The chemical problem at this site on the DUF4252 domain-containing protein from Bacteroidota was to satisfy two surfaces at once: a strand offering backbone hydrogen bonds, and a helix mixing hydrophobic side chains with lysines.

Target sequence: MSLLNLFKKEKKKFPKMVVLYLSSELNKILIAPQYVDESWIRFEQEEIEILEFKCTDEFLGESIKRNFDKFAEKNMENKKRTSKDWPAYQASKLRSMKDFKRKYTIITIKGANEANIIMVFEADMKSKHEINLTSFISTHTQNQKLGFLTKKLHEIQLNRTIE

Starting 75-residue minibinder: DDFDKAKYKELISKNFDPEPTKDTLVRIYSYIKKDENGKEYLKLIYLHYIDKDGDGIFGASDLDYIIIAEIRPKN

Computed backbone of the complex, before any changes:
């Protein structure tokens, strides 16, 4: 082992993250890969993948894995941010943030820890009760299973059977 | 207890895979918990197993995914 290798600092590994915005009404899924900055704040990358909600579970799962793996370190710019600086909202092409927040549900997918071998889905929802949904699955599961779980959590978020 | 446990268990179970088959097993656990302020909430744990070996036996290694729901009444 060279002396230079002894001085190489192991890069800090982070739990990865991707954010999904789902609208069965608009037939859209927006998939927002994330950055993490030096202050440990996560924010969206500029390139948002747009899918039809009616896409196959296999296609959705593959897209989730791809965008989860786009997670990277980047420092945020020191500019004031507006709704025009929110990539997922811009990709939605909706004219108001209120409309965006009303028509889309949000699912956040994170690595359970820095090893990123377990994905944690966070799929909070509003109803007559405050409901926090969390799901755990292997990061290496089949694409179809990942897409299936995502759509299942979205259906629960709609709360159609208990509201 | 203001919670309808059966209603929320049905919500979780109906929105997963189609009916359990000989190759799948679903277990749902539910209980009332208290938060840091002493307020009660309902916790549901849904465990989904797949018989990966085809032997009809479901063990810890057959656990496929978990869903946890924490349900609090709005005030």
């Amino acid at each position: 082992m060279s002396l230079l290798n002894l001085f190489k600092k192991e890069k800090k590994k982070f739990p990865k993250m991707v954010v999904l915005y789902l609208s069965s009404e608009l037939n859209k899924i927006l998939i927002a890969p994330q950055y993490v900055d030096e202050s440990w704040i996560r924010f969206e990358q500029e390139e948002i993948e747009i899918l039809e909600f009616k896409c196959t579970d296999e296609f959705l799962g593959e897209s989730i894995k791809r965008n989860f793996d786009k997670f990277a370190e980047k420092n945020m710019e020191n500019k004031k941010r507006t709704s025009k600086d929110w990539p997922a909202y811009q990709a939605s092409k909706l004219r108001s943030m209120k409309d965006f927040k009303r028509k889309y549900t949000i699912i956040t997918i994170k690595g359970a820890n820095e090893a990123n071998i377990i994905m944690v889905f966070e799929a909070d929802m509003k109803s007559k009760h405050e409901i926090n949904l969390t799901s755990f699955i292997s990061t290496h599961t089949q694409n179809q299973k990942l897409g299936f779980l995502t759509k299942k959590l979205h259906e629960i978020q709609l709360n159609r059977t208990i509201e | 207890d203001d919670f309808d446990k059966a209603k929320y268990k049905e919500l979780i179970s109906k929105n997963f895979d189609p009916e359990p088959t000989k190759d799948t097993l679903v277990r749902i656990y539910s209980y009332i918990k208290k938060d840091e302020n002493g307020k009660e909430y309902l916790k549901l744990i849904y465990l989904h197993y797949i018989d990966k070996d085809g032997d009809g036996i479901f063990g810890a290694s057959d656990l496929d995914y978990i869903i946890i729901a924490e349900i609090r009444p709005k005030n």

The structures were predictions, and every change in binding came from a computational model's assessment of them, not from measurement.

Below, residues numbered up to 75 are the binder's, and those above 120 are the target's. Initially, the binder's third strand paired with the target's strand, while its first helix lay against Ile156 and Ile162. Each step mutated the template, the best design so far, and mutations were carried forward only if they improved on it.

## Step 1: Y8F, F16Y

Tyr8, in the first helix, hydrogen-bonded to His129 and packed on Ile162; Phe16, in the following loop, lay against Lys152. Introducing Y8F and F16Y improved predicted binding, giving a new template. Phe8 kept only Ile162, Tyr16 grazed Phe148, and Ile12 gained a backbone hydrogen bond to Lys152. The loop may have settled more favorably, though neither mutation was tested alone.

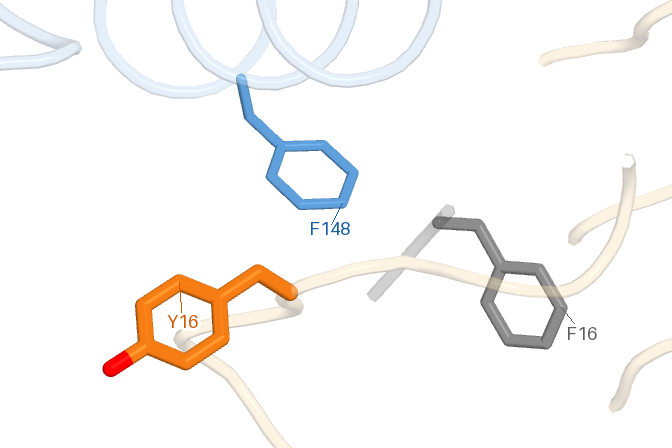
F16Y near target Phe148, with the old binder overlaid on the new pose (old side chain gray, new orange, target residues blue). Dashes in these pictures mark polar contacts in a single prediction; the text goes by what most predictions agree on, which may be fewer bonds.

## Step 2: H48E, I50Y

His48 and Ile50, on the second strand, only brushed Lys145. Versus the template, H48E with I50Y was predicted to bind about equally well, and was not kept. Both replacements remained marginal to Lys145, so the added negative charge apparently found little use. New hydrogen bonds from Tyr46 and Tyr65 to Lys152 brought no net gain.

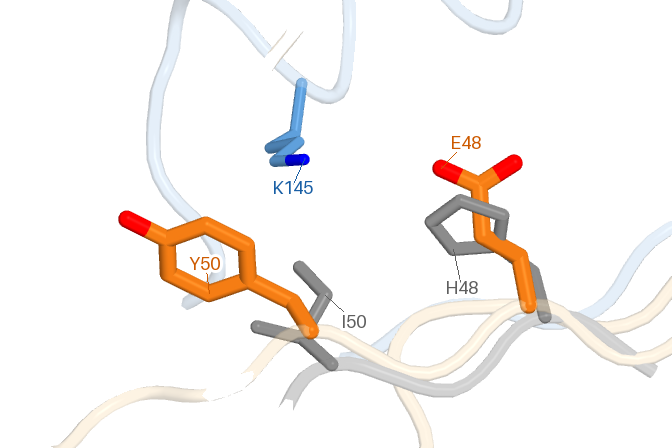
H48E and I50Y near target Lys145.

## Step 3: I66F, K74N

Ile66, on the third strand, hydrogen-bonded through backbone to Ser135 and Phe136 and packed on the latter. Lys74, in the terminal loop, bonded to Ser127's backbone and touched Lys128. The binder bearing I66F and K74N fell far below the template in predicted binding. Phe66 lost the backbone bond to Phe136, and Asn74 traded Lys128 for His129. Weakened strand pairing was a plausible cause.

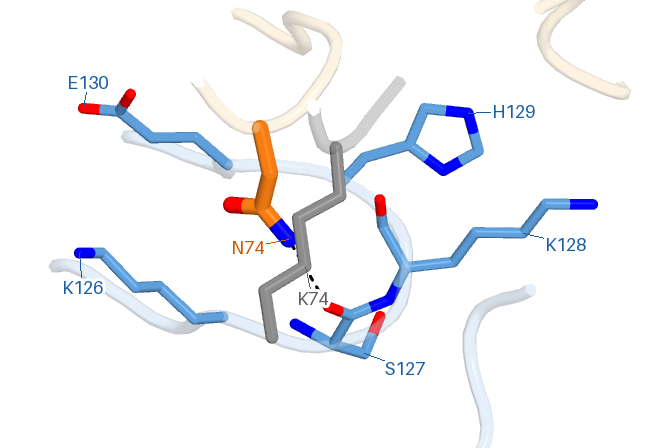
K74N beside target residues Lys126 through Glu130.

## Step 4: Y16E, E70R

Tyr16 grazed Phe148, and Glu70 paired backbones with Asn132. The assessment of Y16E with E70R read: probably a much worse binder. Arg70 kept the pairing and added a hydrogen bond to Thr134, but Glu16 barely reached Phe148 or Lys152, and Phe8 left Ile162. Replacing an aromatic ring with a charge may have unsettled the neighboring helix.

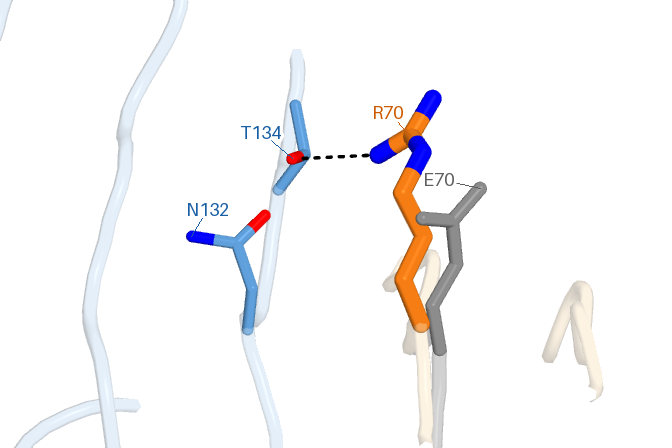
E70R with target Asn132 and Thr134.

## Step 5: E19Y, Y46W

The loop residue Glu19 had no stable target contact, and Tyr46, on the second strand, skimmed Lys152. Checked in silico, E19Y with Y46W looked like a downgrade. Tyr19 reached Phe148, but Trp46 made no lasting contact, and Ile67 lost Leu153. The added bulk perhaps disturbed existing packing.

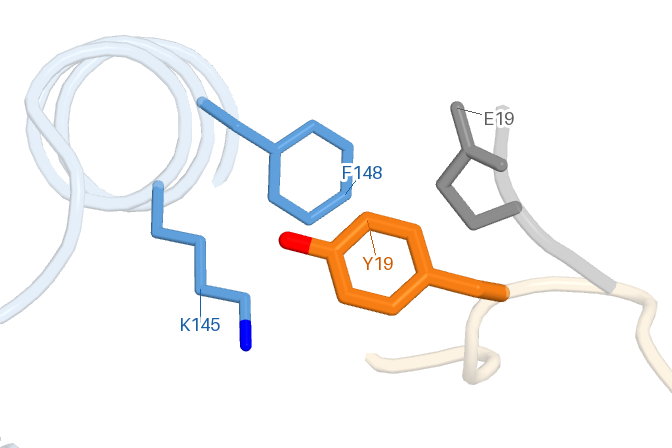
E19Y near target Lys145 and Phe148, with the old binder overlaid on the new pose.

## Step 6: D1N, P20K, S30D

Asp1 and Pro20, in loops, and Ser30, on the first strand, all lacked stable target contacts. Introducing D1N, P20K and S30D raised predicted binding, and this design became the template. Asn1 hydrogen-bonded to His129 and Ile12 gained packing on Ile156, while Lys20 and Asp30 stayed off the interface. Indirect effects on the binder's shape were possible, and no single mutation could be credited.

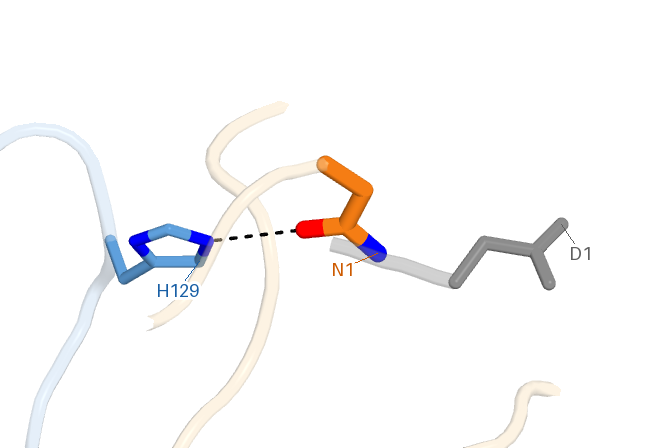
D1N beside target His129, with the old binder overlaid on the new pose.

## Step 7: Y16F, I50A, A69V

Tyr16 now rested on Phe148; Ile50 brushed Lys145, and third-strand Ala69 brushed Asn132 and Leu133. Against the template, Y16F with I50A and A69V was predicted to bind far worse. Val69 gained Leu133 and Ala50 stayed peripheral, but Phe16 moved to Ile156, and the Ile12–Lys152 bond disappeared. A rearranged loop may have cost more than the new packing returned.

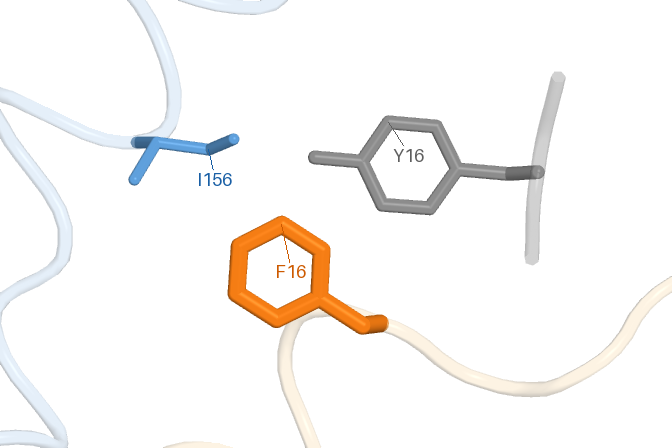
Y16F near target Ile156, with the old binder overlaid on the new pose.

## Step 8: Y16F, H48K

Tyr16 lay on Phe148, and His48 at the fringe of Lys145. The binder bearing Y16F and H48K underperformed the template by a wide predicted margin. Phe16 settled among Leu149, Lys152, Leu153 and Ile156, while Ile12 lost both its target contacts. Lys48 also put a positive charge near Lys145, probably adding repulsion.

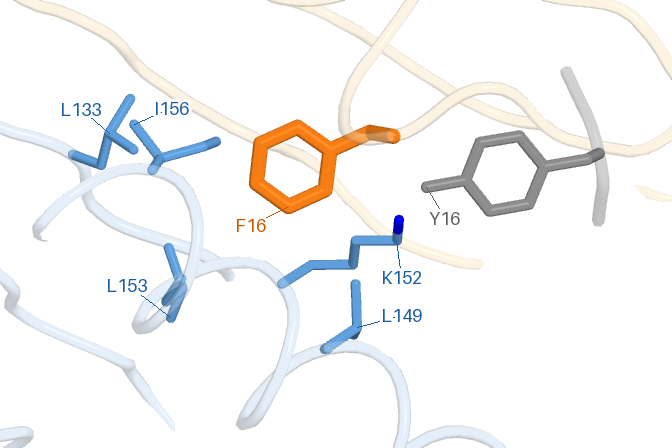
Y16F among target Leu133, Leu149, Lys152, Leu153 and Ile156, with the old binder overlaid on the new pose.

## Step 9: Y16F, P18E, D62N

Tyr16 and its loop neighbor Pro18 shared Phe148, with Pro18 also touching Gln144; Asp62, in another loop, had no stable contact. Y16F, P18E and D62N together were marked as a probable loss of binding. Glu18 exchanged proline's packing for a salt bridge to Lys152, and Asn62 remained unengaged. Phe16 spread across the target helix, and Ile12 again lost its hold, which the salt bridge apparently could not offset.

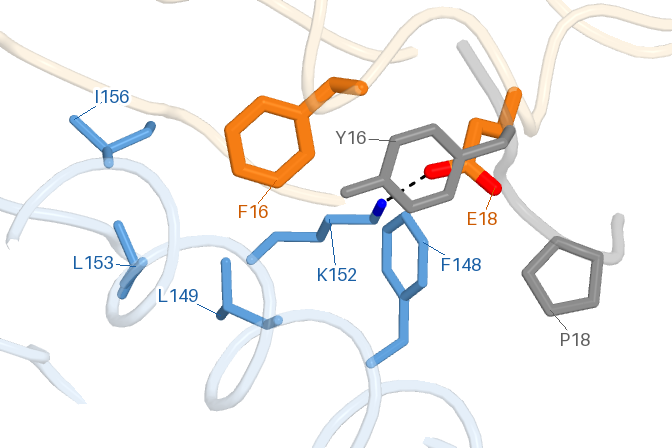
Y16F and P18E with target Phe148, Leu149, Lys152, Leu153 and Ile156, the old binder overlaid on the new pose.

## Step 10: F3Y, Y16F

Phe3, in the N-terminal loop, packed on His129 and Ile162, and Tyr16 on Phe148. In silico, F3Y with Y16F looked like a setback. Tyr3 held no steady contact. Phe16 moved toward Leu149 and Leu153, and both Ile12 and Lys14 lost backbone bonds to Lys152. Lacking a hydroxyl, the ring at 16 could probably bury itself more readily, at the loop's expense.

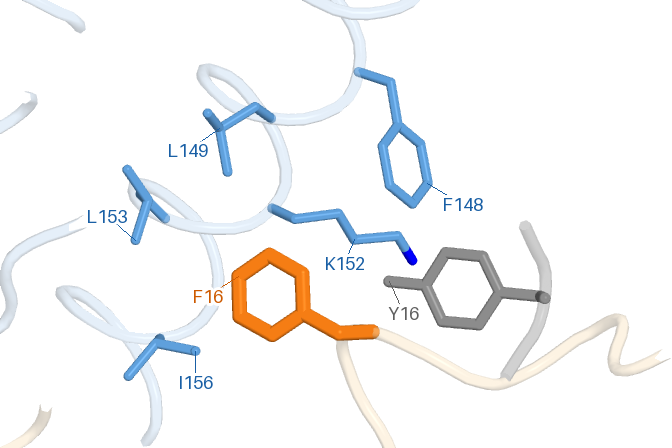
Y16F with target Phe148, Leu149, Lys152, Leu153 and Ile156, the old binder overlaid on the new pose.

## Step 11: N1D, R72Y

Asn1 hydrogen-bonded to His129, and third-strand Arg72 paired backbones with Glu130. Introducing N1D and R72Y gave no real shift in predicted binding, so the template stood. Asp1 reached His129 through a backbone bond, and Tyr72 kept the pairing while packing on Glu130. Backbone interactions may have made both side chains replaceable, which cautioned against crediting Asn1 for step 6.

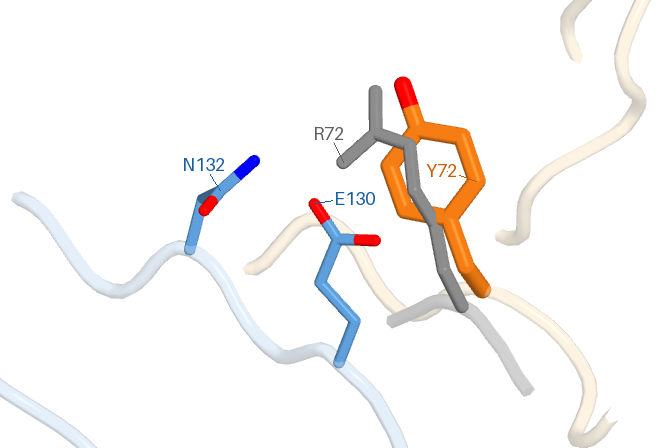
R72Y with target Glu130 and Asn132.

## Step 12: E70L, I71L

Glu70 paired with Asn132, and Ile71 packed on His129 and Ile131. Relative to the template, E70L with I71L was expected to bind much more weakly. Leu70 preserved the pairing, but Leu71 lost His129, and Lys7 lost Ile162. Isoleucine's branching next to the backbone suits strands, and leucine may have fitted less well despite its equal size.

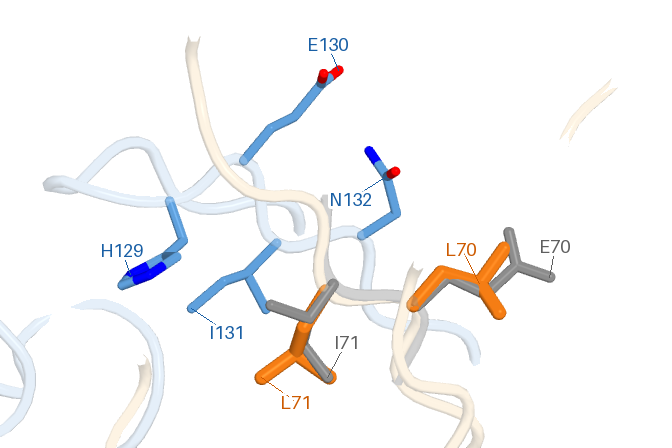
E70L and I71L along target His129, Glu130, Ile131 and Asn132.

## Step 13: A6P, I12V, V26I

Helical Ala6 and first-strand Val26 had no steady target contacts; Ile12 bonded to Lys152 and packed on Ile156. The binder carrying A6P, I12V and V26I trailed the template in predicted binding. The shorter Val12 kept the bond but lost Ile156, while Pro6 and Ile26 stayed off the target. Proline may also have distorted the helix, since nearby Phe3 and Lys7 each lost a contact.

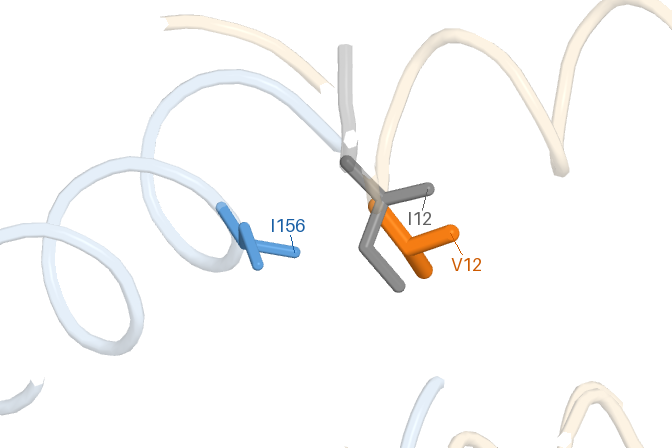
I12V beside target Ile156.

## Step 14: F3W, E19A, D64P

Phe3 touched His129 and Ile162, while Glu19 and third-strand Asp64 both formed salt bridges with Lys145. The verdict on F3W, E19A and D64P was a probable large drop in binding. None of the replacements held a target contact, and Ile66 stopped packing on Phe136. Losing two partners of Lys145 was a likely cost, perhaps compounded by proline in the strand.

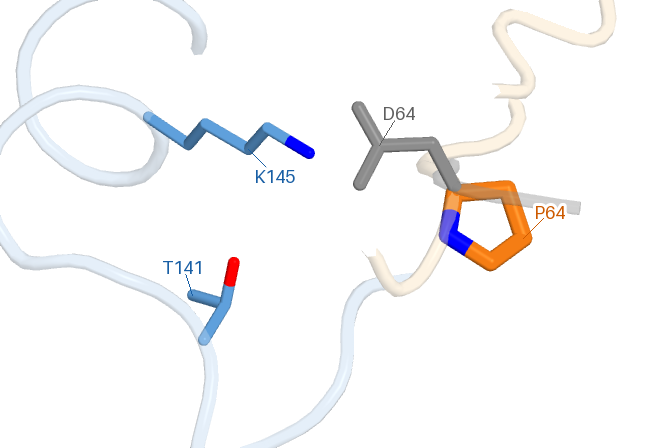
D64P near target Thr141 and Lys145.

## Step 15: D2F, F3Y, D64T

Asp2 grazed His129, Phe3 packed on His129 and Ile162, and Asp64 bridged to Lys145. Checked computationally, D2F with F3Y and D64T looked like a downgrade. Neither new aromatic engaged the target, and Thr64 only skimmed Lys145 and the stretch from Phe136 to Ser138. The lost charge pair and N-terminal packing could both have contributed.

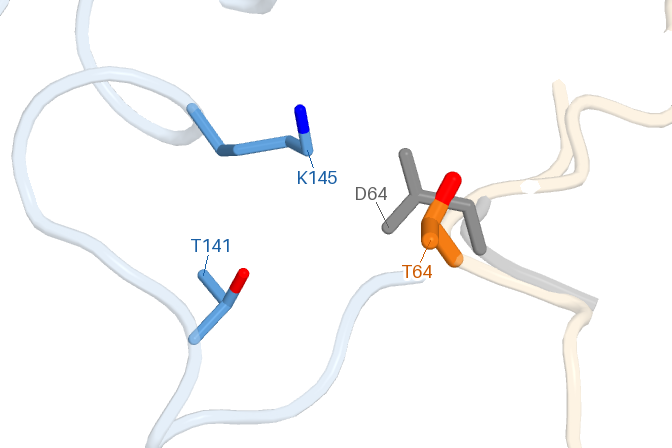
D64T near target Thr141 and Lys145.

## Step 16: F3S, I66H, I67R

Phe3 covered His129 and Ile162, Ile66 bonded to Ser135 and Phe136, and Ile67 packed on Leu133, Lys152 and Leu153. Introducing F3S, I66H and I67R caused a steep predicted decline in binding. Ser3 disengaged, and His66 lost the Ser135 bond. Arg67 bonded to Ser135 and kept Leu133 but left the target helix, suggesting that its charge was ill suited to that largely hydrophobic groove.

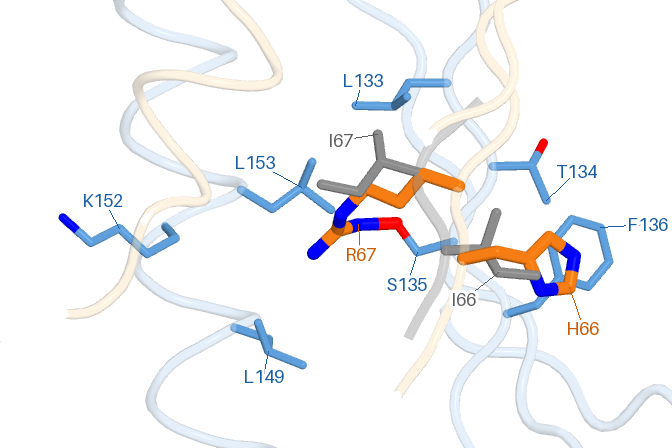
I66H and I67R with target Leu133 through Phe136, Leu149, Lys152 and Leu153.

## Step 17: F8I, A69V

Phe8 spanned Ile156 and Ile162, and Ala69 lightly touched Asn132 and Leu133. Compared with the template, F8I with A69V was modelled to bind worse. Ile8 lost both partners, and Val69 made only glancing contacts. Position 8 seemed to need the reach of a ring, beyond hydrophobicity alone.

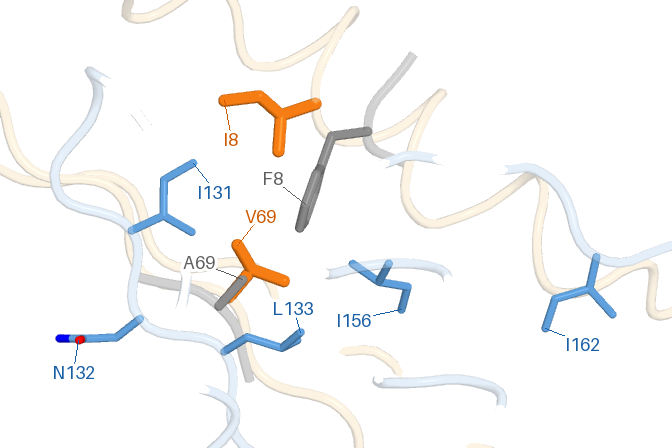
F8I and A69V with target Ile131, Asn132, Leu133, Ile156 and Ile162.

## Step 18: D4E, K7I, I71L

Asp4 brushed Ile162, helical Lys7 packed on it, and Ile71 lay on His129 and Ile131. The binder bearing D4E, K7I and I71L fell well short of the template in predicted binding. Ile7 retained Ile162, but Glu4 disengaged and Leu71 merely grazed Glu130. Phe8, Leu11 and Ile12 each lost packing, suggesting a loosened helix. As in step 12, I71L was suspect but not isolated.

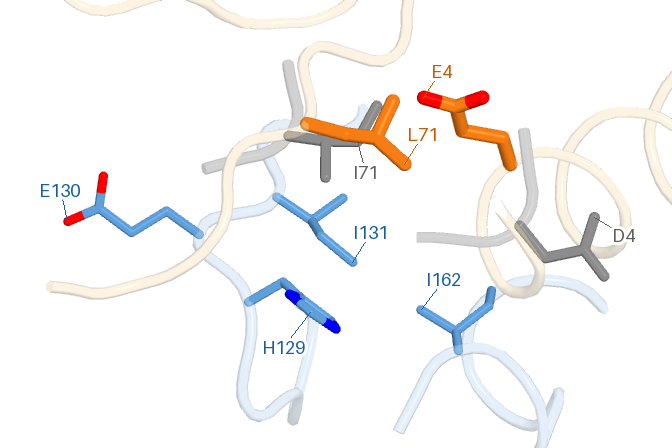
I71L and D4E with target His129, Glu130, Ile131 and Ile162.

## Step 19: F8Y, Y16F

Phe8 packed on Ile156 and Ile162, and Tyr16 on Phe148. F8Y with Y16F, reversing step 1, was judged probably a weaker binder. Tyr8 shifted to Ile131, Phe16 returned to the patch around Leu149 and Leu153, and Ile12 lost both contacts. Every Y16F variant had lost the Ile12–Lys152 bond, pointing to a role for tyrosine in positioning the loop, though the mutation was never tested alone.

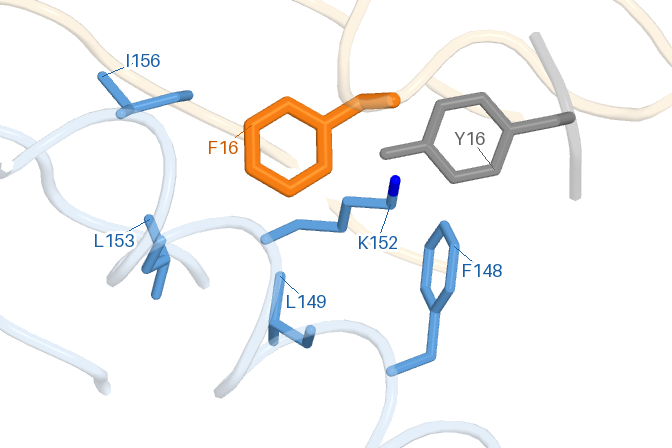
Y16F with target Phe148, Leu149, Lys152, Leu153 and Ile156, the old binder overlaid on the new pose.

## What the target favored

The best design was the step 6 template, carrying D1N, Y8F, F16Y, P20K and S30D. It was predicted, with a confidently modelled interface, to bind better than the start.

Final sequence: NDFDKAKFKELISKNYDPEKTKDTLVRIYDYIKKDENGKEYLKLIYLHYIDKDGDGIFGASDLDYIIIAEIRPKN

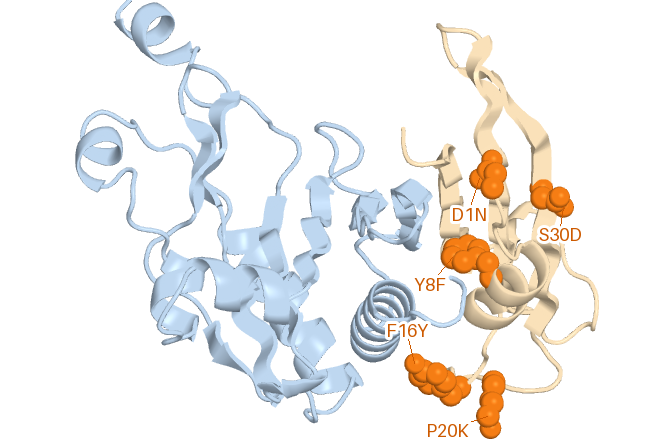
The final complex, with the target pale blue, the binder pale orange and side chains differing from the start as orange spheres.

The predictions favored continuous backbone pairing from binder positions 66, 68, 70 and 72 to target Phe136, Thr134, Asn132 and Glu130, supported by isoleucines at 66, 67 and 71. Position 72 tolerated tyrosine as well as arginine.

Around target His129, Ile156 and Ile162, they favored hydrophobic side chains of the right reach: Phe3, Phe8, Leu11 and Ile12. At 16 they favored tyrosine resting on Phe148 beside Pro18, with backbone bonds from 12 and 14 to Lys152, over a phenylalanine that often touched more of the target. Lys145 was best met by acids, supplied by Asp17, Glu19 and Asp64.

Because mutations came in groups, these preferences were inferences. The features to avoid were those found in designs with weaker predicted binding: positive charge near Lys145 or at 67, removal of the acid at 64, proline in the first helix or pairing strand, leucine at 71, and new side-chain contacts gained at the expense of backbone hydrogen bonds.